The target is a transposable element protein from Penicillium, or possibly one domain of it.

Target sequence: MKLILSHHHHTSITMPSTQLTQVPQSVLDLSGDLEELVYTKAAIGIYDRTMLAIVNPTTTPMELNLHHGSWLQAKSKVASLHRSIVADFNRLPRQMKRTFVRANRLTLSEHGFRPSADNLEITRPGSRRAIALL

Starting minibinder: MSRRRSRFRSIRVIIDRVERLYRRARSSSGSTSSFKLVIVLYYLFYAVVNDADLDELEAAIDEFEDD

Here is the predicted structure of the unmutated complex.
């Protein structure tokens, strides 16, 4: 069996303005939040695959309750990270916004973020704007 | 910001280790091994979702790998 998610666990967040001596805090915050989202979803994915493999007619009520409560926590954490990523992006200087989107377009797209045509806005997953683009 | 980056590197390593344990457990079909794996996976999930410390999780993985 091939673990599809393992190929995406190693996606790195590309930092704009690569001089590294003067990275704005807003860029560090955004990059950290996006990296946290990536690894949070990877951990959720591993746990979910394992629960699918063991849930069957003999699964105990305790095992099911652990899974359900954990899923609600995971959903809440991901939603919080989505909001934080958009907030962090909005605090970037204008040129940094464009540079960040260009450098990280694949990762943003893979996680459901939709950049605007001018790369000055991003839309988080599940928003009315993201739905309209489908 | 070095603490946050260090934590992310540790989580990356932990996820790779846990995926190897998962593949090993799937090939063995032992029920005790499957239960221990579920506990390790819950600790990983809990630590990542709740920003909990990684030390106990790493110790649990070390014990599982030593068995």
């Amino acid at each position: 069996m091939k673990l599809i998610l393992s190929h995406h666990h190693h996606t790195s967040i590309t930092m704009p303005s690569t001089q590294l001596t003067q990275v704005p805090q807003s860029v560090l915050d955004l990059s950290g939040d996006l990296e946290e989202l990536v690894y949070t979803k990877a951990a959720i994915g591993i746990y979910d695959r394992t629960m699918l493999a063991i849930v069957n007619p003999t699964t105990t009520p305790m095992e099911l309750n652990l899974h359900h409560g954990s899923w609600l926590q995971a959903k809440s954490k991901v939603a919080s990270l989505h909001r934080s990523i958009v907030a962090d992006f909005n605090r970037l200087p204008r040129q940094m916004k464009r540079t960040f989107v260009r450098a990280n377009r694949l990762t943003l797209s893979e996680h459901g973020f939709r950049p605007s045509a001018d790369n000055l806005e991003i839309t988080r997953p599940g928003s009315r704007r993201a739905i309209a683009l489908l | 910001m070095s603490r946050r980056r260090s934590r992310f590197r540790s989580i990356r390593v932990i996820i790779d280790r846990v995926e190897r344990l998962y593949r090993r457990a799937r090939s063995s079909s032992g029920s005790t091994s499957s239960f221990k794996l579920v506990i390790v996976l819950y600790y990983l999930f809990y630590a990542v979702v709740n920003d909990a410390d990684l030390d106990e999780l790493e110790a649990a993985i070390d014990e599982f790998e030593d068995d």

All structures and binding outcomes described here come from prediction, and none has been measured.

If we introduce L44F into the binder's second helix, we see tighter predicted binding. The leucine only grazes target A43, whereas the phenylalanine rests against both A43 and I46, and neighboring binder F45 now reaches A43 too. The larger ring probably covers this nonpolar patch more fully. The variant becomes the parent, the design on which further mutations are made.

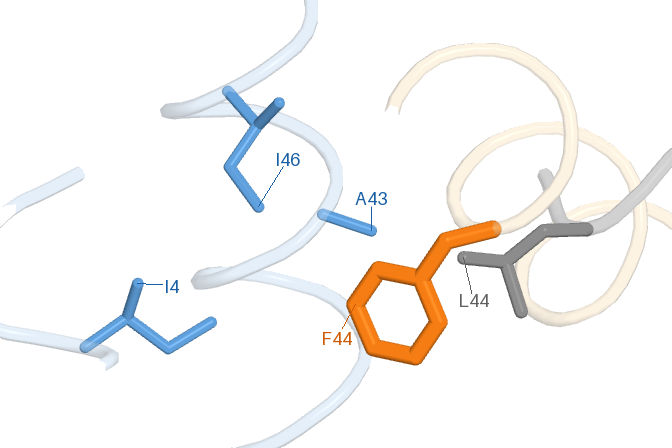
L44F is shown with target I4, A43 and I46, with the old side chain in gray, the new one in orange and target residues in blue. Here and below, any dashes link polar atoms that lie close in one sampled model; the text goes by what most predictions agree on, which may be fewer bonds.

The next step pairs R12K with I15V in the first helix, and predicted binding weakens relative to the parent. Binder R12 had brushed target H10, E35 and Y39, while binder I15 lay against target L5, H9 and Y39. The variant cannot be placed reliably on the target. Both mutations preserve chemical character but shorten the side chain, so lost reach may matter at either position. Neither is kept.

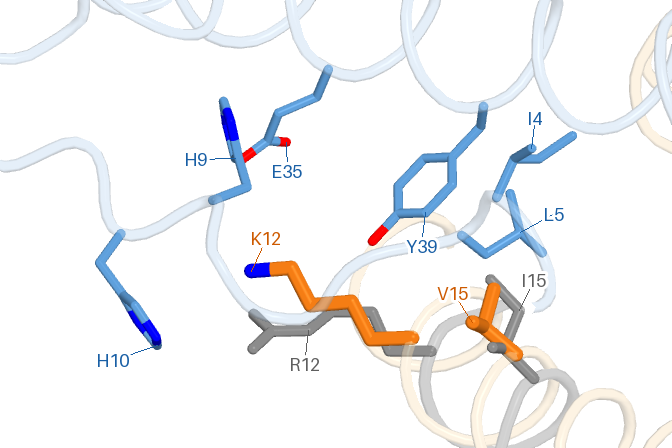
I15V and R12K are shown with target residues including L5, H9, E35 and Y39.

R4D, near the start of the first helix, renders the binder far less sticky in the model. The arginine forms salt bridges with target D33 and E36, lies against target G32 and hydrogen bonds to its backbone. With aspartate, no dependable binding pose emerges. A short, negative side chain would be expected both to lose these bonds and to repel the acidic patch. R4 stays.

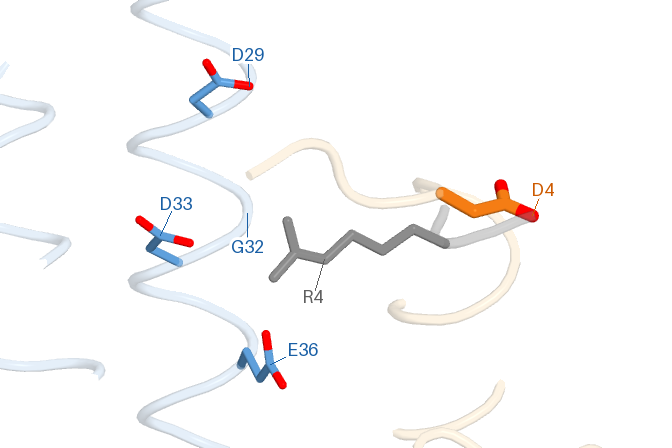
R4D is shown with target D29, G32, D33 and E36.

For R20E in the first helix together with L41F in the second, the model predicts improved binding. Binder position 20 makes no lasting contact with either side chain, and position 41 meets target I46 both before and after. Binder Y42 loses its close contact with target Y47. These contacts do not explain the gain, and neither mutation can claim it alone. Both pass into the new parent.

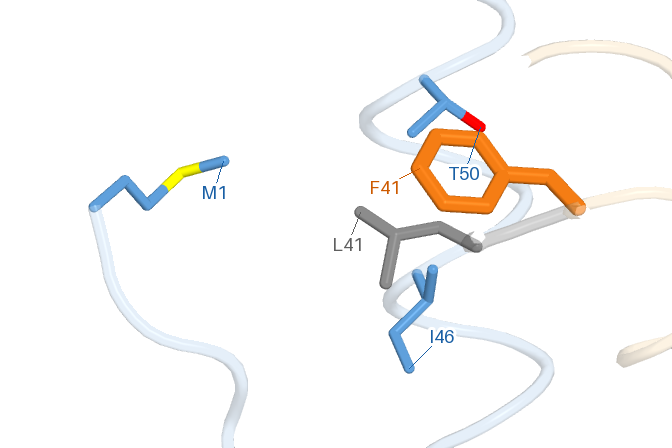
L41F is shown with target M1, I46 and T50.

The variant combining Y42F with E58M is predicted to perform on par with the parent. Without its hydroxyl, the ring at binder position 42 goes from skimming target Y47 to lying against Y47, L66 and H67. Position 58, in the third helix, stays clear of the target. Binder V18, E19 and Y22 gain contacts around target I46 and R49, while binder N50 loses a hydrogen bond to target Q73. Added contacts evidently need not bring an advantage, and the parent is retained.

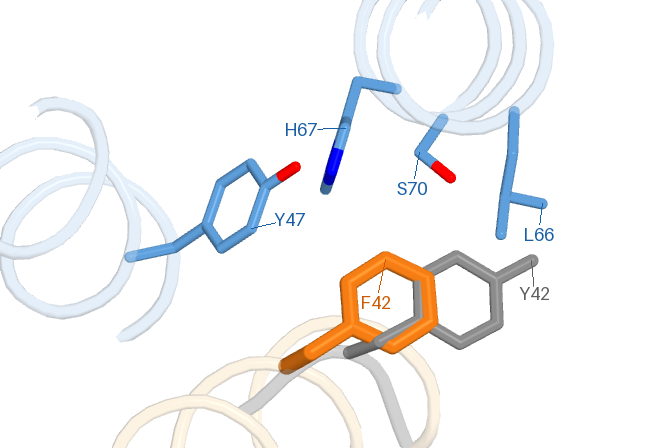
Y42F is shown with target Y47, L66, H67 and S70.

If I11Q and Y42F are introduced together, binding is expected to weaken greatly. In the parent, binder I11 in the first helix presses against target Y39, and binder Y42 only skims target Y47. The variant has no reliable pose. Since Y42F was tolerated in the previous step, suspicion falls on the polar glutamine replacing a hydrophobic residue beside an aromatic ring. The pair is discarded.

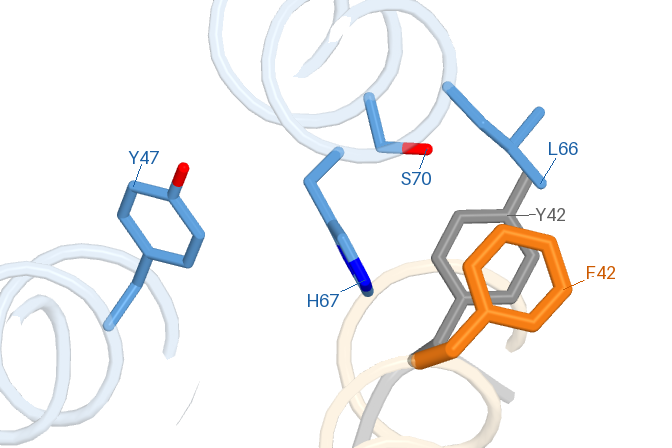
Y42F is shown with target Y47, L66, H67 and S70.

With E19I in the first helix and V49T in the second, we see much looser predicted binding. Binder E19 had touched target L3, while binder V49 sat against target Q73 and A74 and made a backbone hydrogen bond to K77. The model now finds no convincing arrangement. One mutation removes a charge and the other puts a hydroxyl into a nonpolar contact. Either could be responsible, and both are dropped.

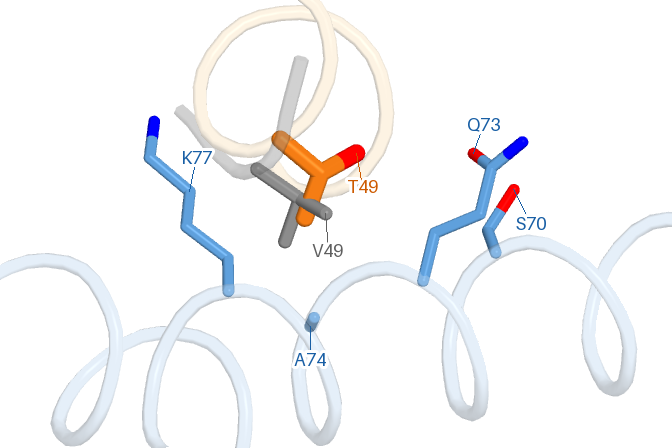
V49T is shown with target S70, Q73, A74 and K77.

The mutation S34K, in the second helix, leaves predicted binding essentially unchanged. Neither serine nor lysine makes a persistent contact with the target, so the added charge probably has no partner to attract or repel. The parent keeps its serine.

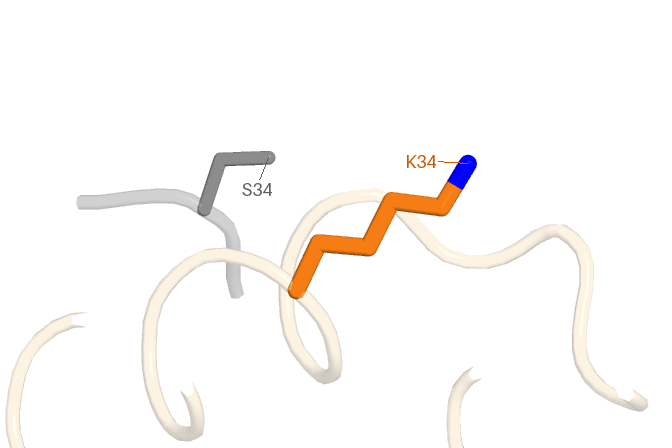
S34K is shown with no target residue near enough to be drawn.

Together, R4L and F44Y make the modelled binder far less sticky toward the target, and no trustworthy pose remains. Leucine cannot reproduce the salt bridges from binder R4 to target D33 and E36, while tyrosine brings a hydroxyl to the ring that covered target A43 and I46. Losing the arginine would fit the result of R4D, although the tyrosine may also contribute. Neither is carried forward.

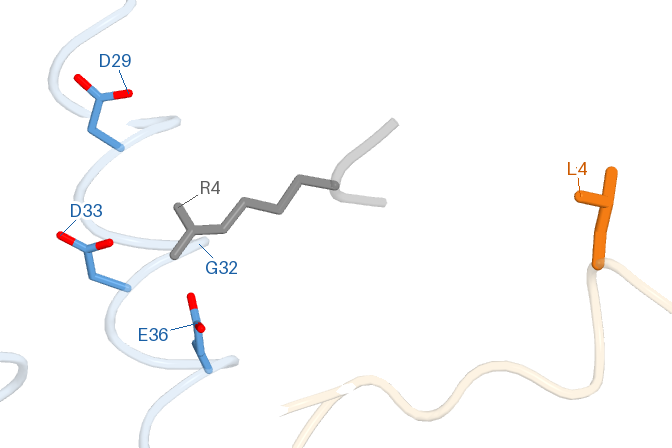
R4L is shown on the variant laid onto the parent's pose, with target D29, G32, D33 and E36.

For F44L with F45S, the prediction is impaired binding. Binder position 44 keeps target A43 but loses I46. Binder F45 had spanned target A43, Y47, S70 and A74, whereas serine touches and hydrogen bonds to Y47 and S70. The pose shifts, and the first helix gains contacts near target I46 but loses others at G32, E35 and E36. The new hydrogen bonds apparently fail to compensate for removing both rings, so the phenylalanines stay.

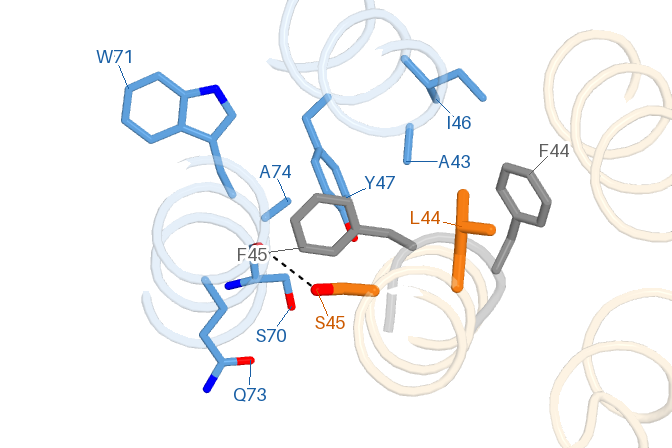
F45S and F44L are shown with target residues including A43, I46, Y47, S70 and A74.

The variant carrying E19W and Y22L in the first helix fares far worse than the parent in the prediction. Binder position 19 trades contact with target L3 for L5, and position 22 leaves target M1 and only grazes R49. This is another setback involving the replacement of E19 by a hydrophobic residue, but again a second mutation obscures the cause. The parent is unchanged.

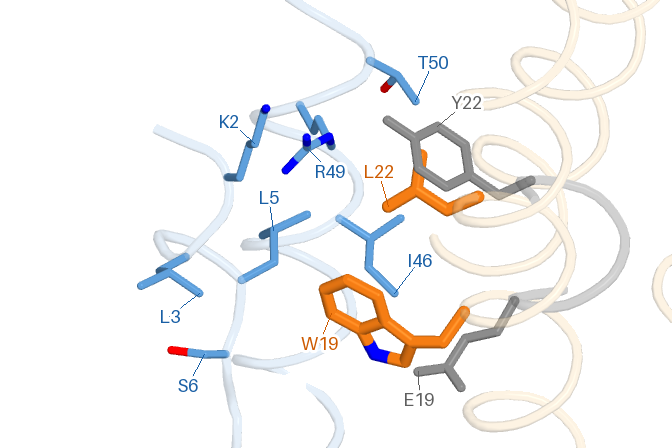
E19W and Y22L are shown with target residues including L3, L5, I46 and R49.

If F8L is introduced into the first helix, binding is predicted to improve. Leucine meets the same target residues as phenylalanine: G32, E35, E36 and Y39. Farther along the helix, binder V18 and E19 gain contact with target I46, and E19 forms a salt bridge with target R49, although binder R12 loses its bridge to target E35. The smaller side chain may let the whole helix settle more favorably. This variant becomes the parent.

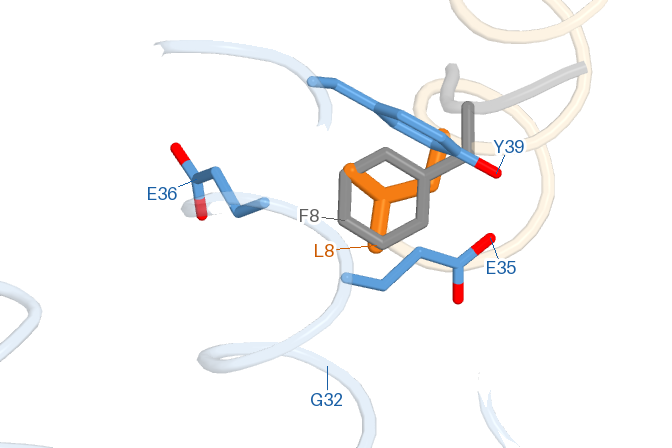
F8L is shown with target G32, E35, E36 and Y39.

When we combine F41V and Y42F, we see tighter predicted binding. The valine at binder position 41 keeps target I46 and T50 and adds Y47, while the ring at 42 eases away from target Y47, only skimming it and S70. Binder V48 loses a backbone hydrogen bond to target K77. A compact, branched residue may fit better beside target Y47, but the gain belongs to the pair, and both enter the parent.

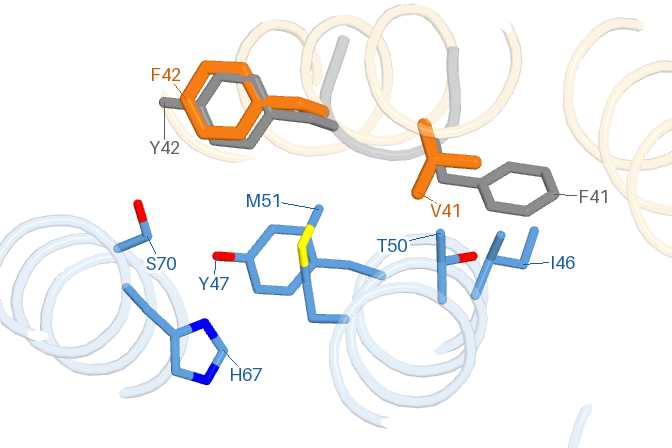
F41V and Y42F are shown with target residues including I46, Y47, T50 and S70.

Making V49A and N50Y at the end of the second helix leaves predicted binding about level with the parent. Alanine keeps contact with target A74 but exchanges packing against Q73 for a backbone hydrogen bond. Tyrosine lies against target S70 and Q73, where asparagine had only brushed Q73. With small gains and losses elsewhere, the changes may offset one another. They are not adopted.

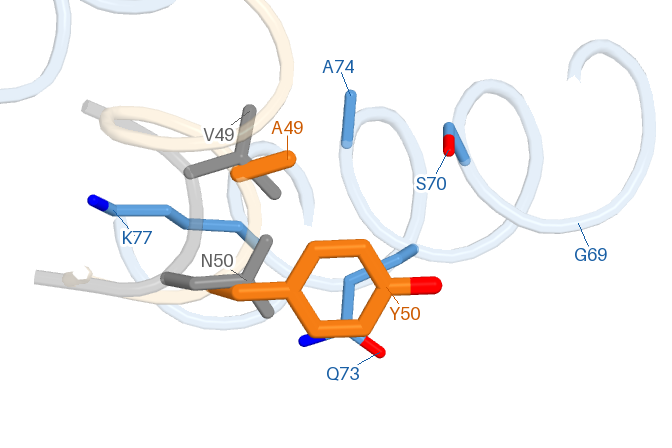
V49A and N50Y are shown with target residues including S70, Q73, A74 and K77.

S10E with V41F renders the binder less sticky in the model. Binder position 10, in the first helix, has no stable contact before or after. Phenylalanine at 41 still meets target I46 and T50 but loses Y47, while binder V48 regains its backbone hydrogen bond to target K77. This mirrors the earlier move to valine and supports a preference for it, although an indirect effect of S10E cannot be excluded. The parent stands.

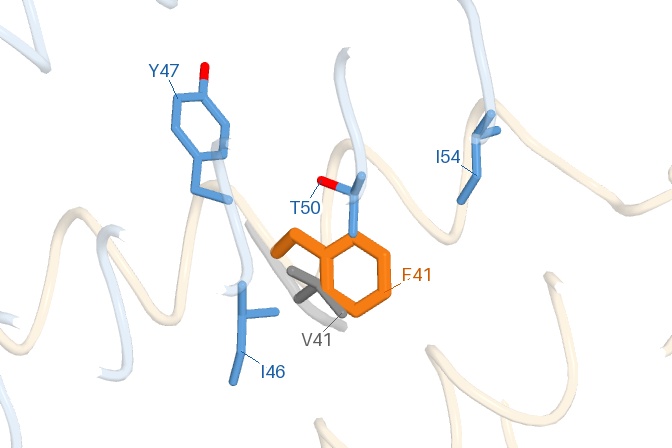
V41F is shown with target I46, Y47, T50 and I54.

For Y46E in the second helix with D51N in the following loop, the model predicts impaired binding. Binder Y46 had no consistent target contact, and the glutamate just reaches target S70. Binder D51 had formed a salt bridge with target K77 while lying near the like charge of target E36, whereas asparagine only grazes both. Binder V48 and V49 gain contacts, and binder I15 loses target A42. The cause is unclear from these changes, and the pair is set aside.

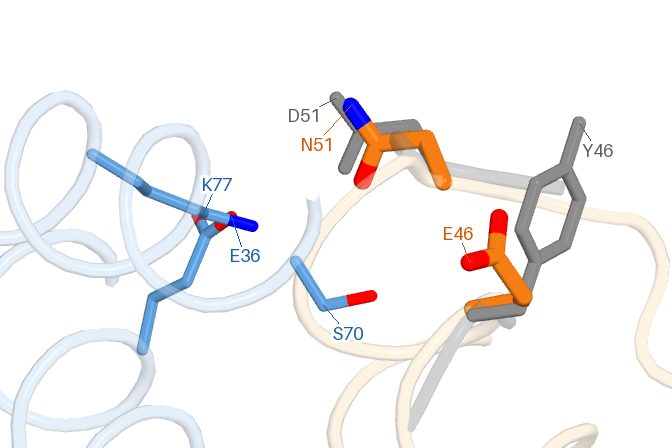
D51N and Y46E are shown with target E36, S70 and K77.

The variant with D51N alone is predicted to perform on par with the parent. The neutral asparagine makes no lasting contact, giving up the attraction to target K77 along with the repulsion from target E36, and these effects may cancel. This points to Y46E, by itself or in combination, as the source of the previous loss. D51 is retained.

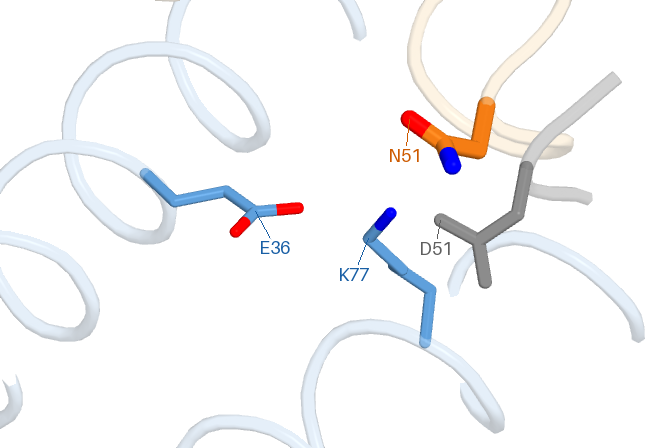
D51N is shown with target E36 and K77.

If I11Q is introduced by itself, binding is expected to weaken greatly. Glutamine still lies against target Y39, and binder F42 and V48 even gain contacts, so the contacts alone do not explain the loss. A polar amide is probably a poor substitute for isoleucine's hydrocarbon surface against the ring. The result supports the earlier suspicion about I11Q, and the mutation is rejected.

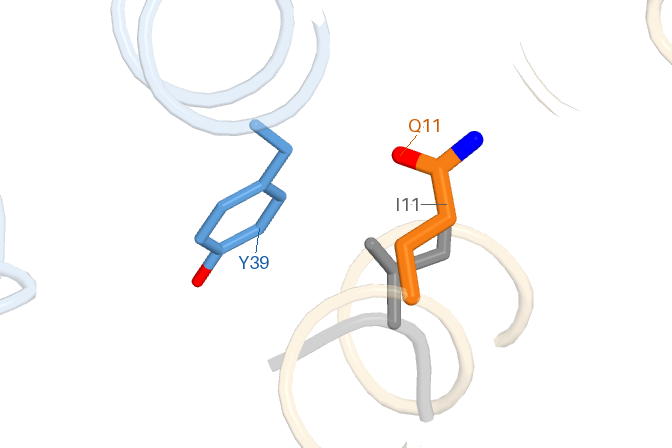
I11Q is shown with target Y39.

The best design overall is the parent produced by F41V and Y42F. Relative to the start it carries F8L, R20E, L41V, Y42F and L44F, and it is predicted to bind far better, with a confidently modelled interface.

Final sequence: MSRRRSRLRSIRVIIDRVEELYRRARSSSGSTSSFKLVIVVFYFFYAVVNDADLDELEAAIDEFEDD

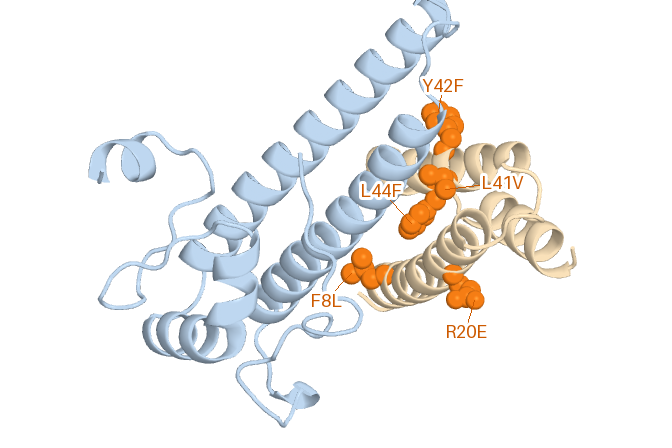
The final complex is shown with the target in pale blue, the binder in pale orange and the side chains that differ from the start as orange spheres.

Against this target, the predictions favor a hydrophobic face built from two helices and flanked by complementary charges. On the binder's first helix, they favor arginine at 4 for target D33 and E36, leucine over phenylalanine at 8, and isoleucine at 11 against target Y39. Binder R12 and I15 also meet that ring, while E19 and Y22 engage target R49. These are worth preserving, though they were only changed in pairs.

On the second helix, the predictions favor phenylalanine at 44 over target A43 and, less certainly, valine at 41 against target I46, Y47 and T50. Binder F45 spans target I44, Y47, S70 and A74, with binder V38, V48 and V49 extending the nonpolar face. Binder positions 34 and 51 tolerate the polar replacements tried.

The clearest things to avoid are a negative charge at binder position 4 and a polar side chain such as glutamine at 11. Paired mutations also argue against shortening R12 and I15 together, removing both rings at 44 and 45, making 19 hydrophobic or placing glutamate at 46. Throughout, the predictions favor side chains whose size and chemistry suit their neighbors over those that simply add contacts.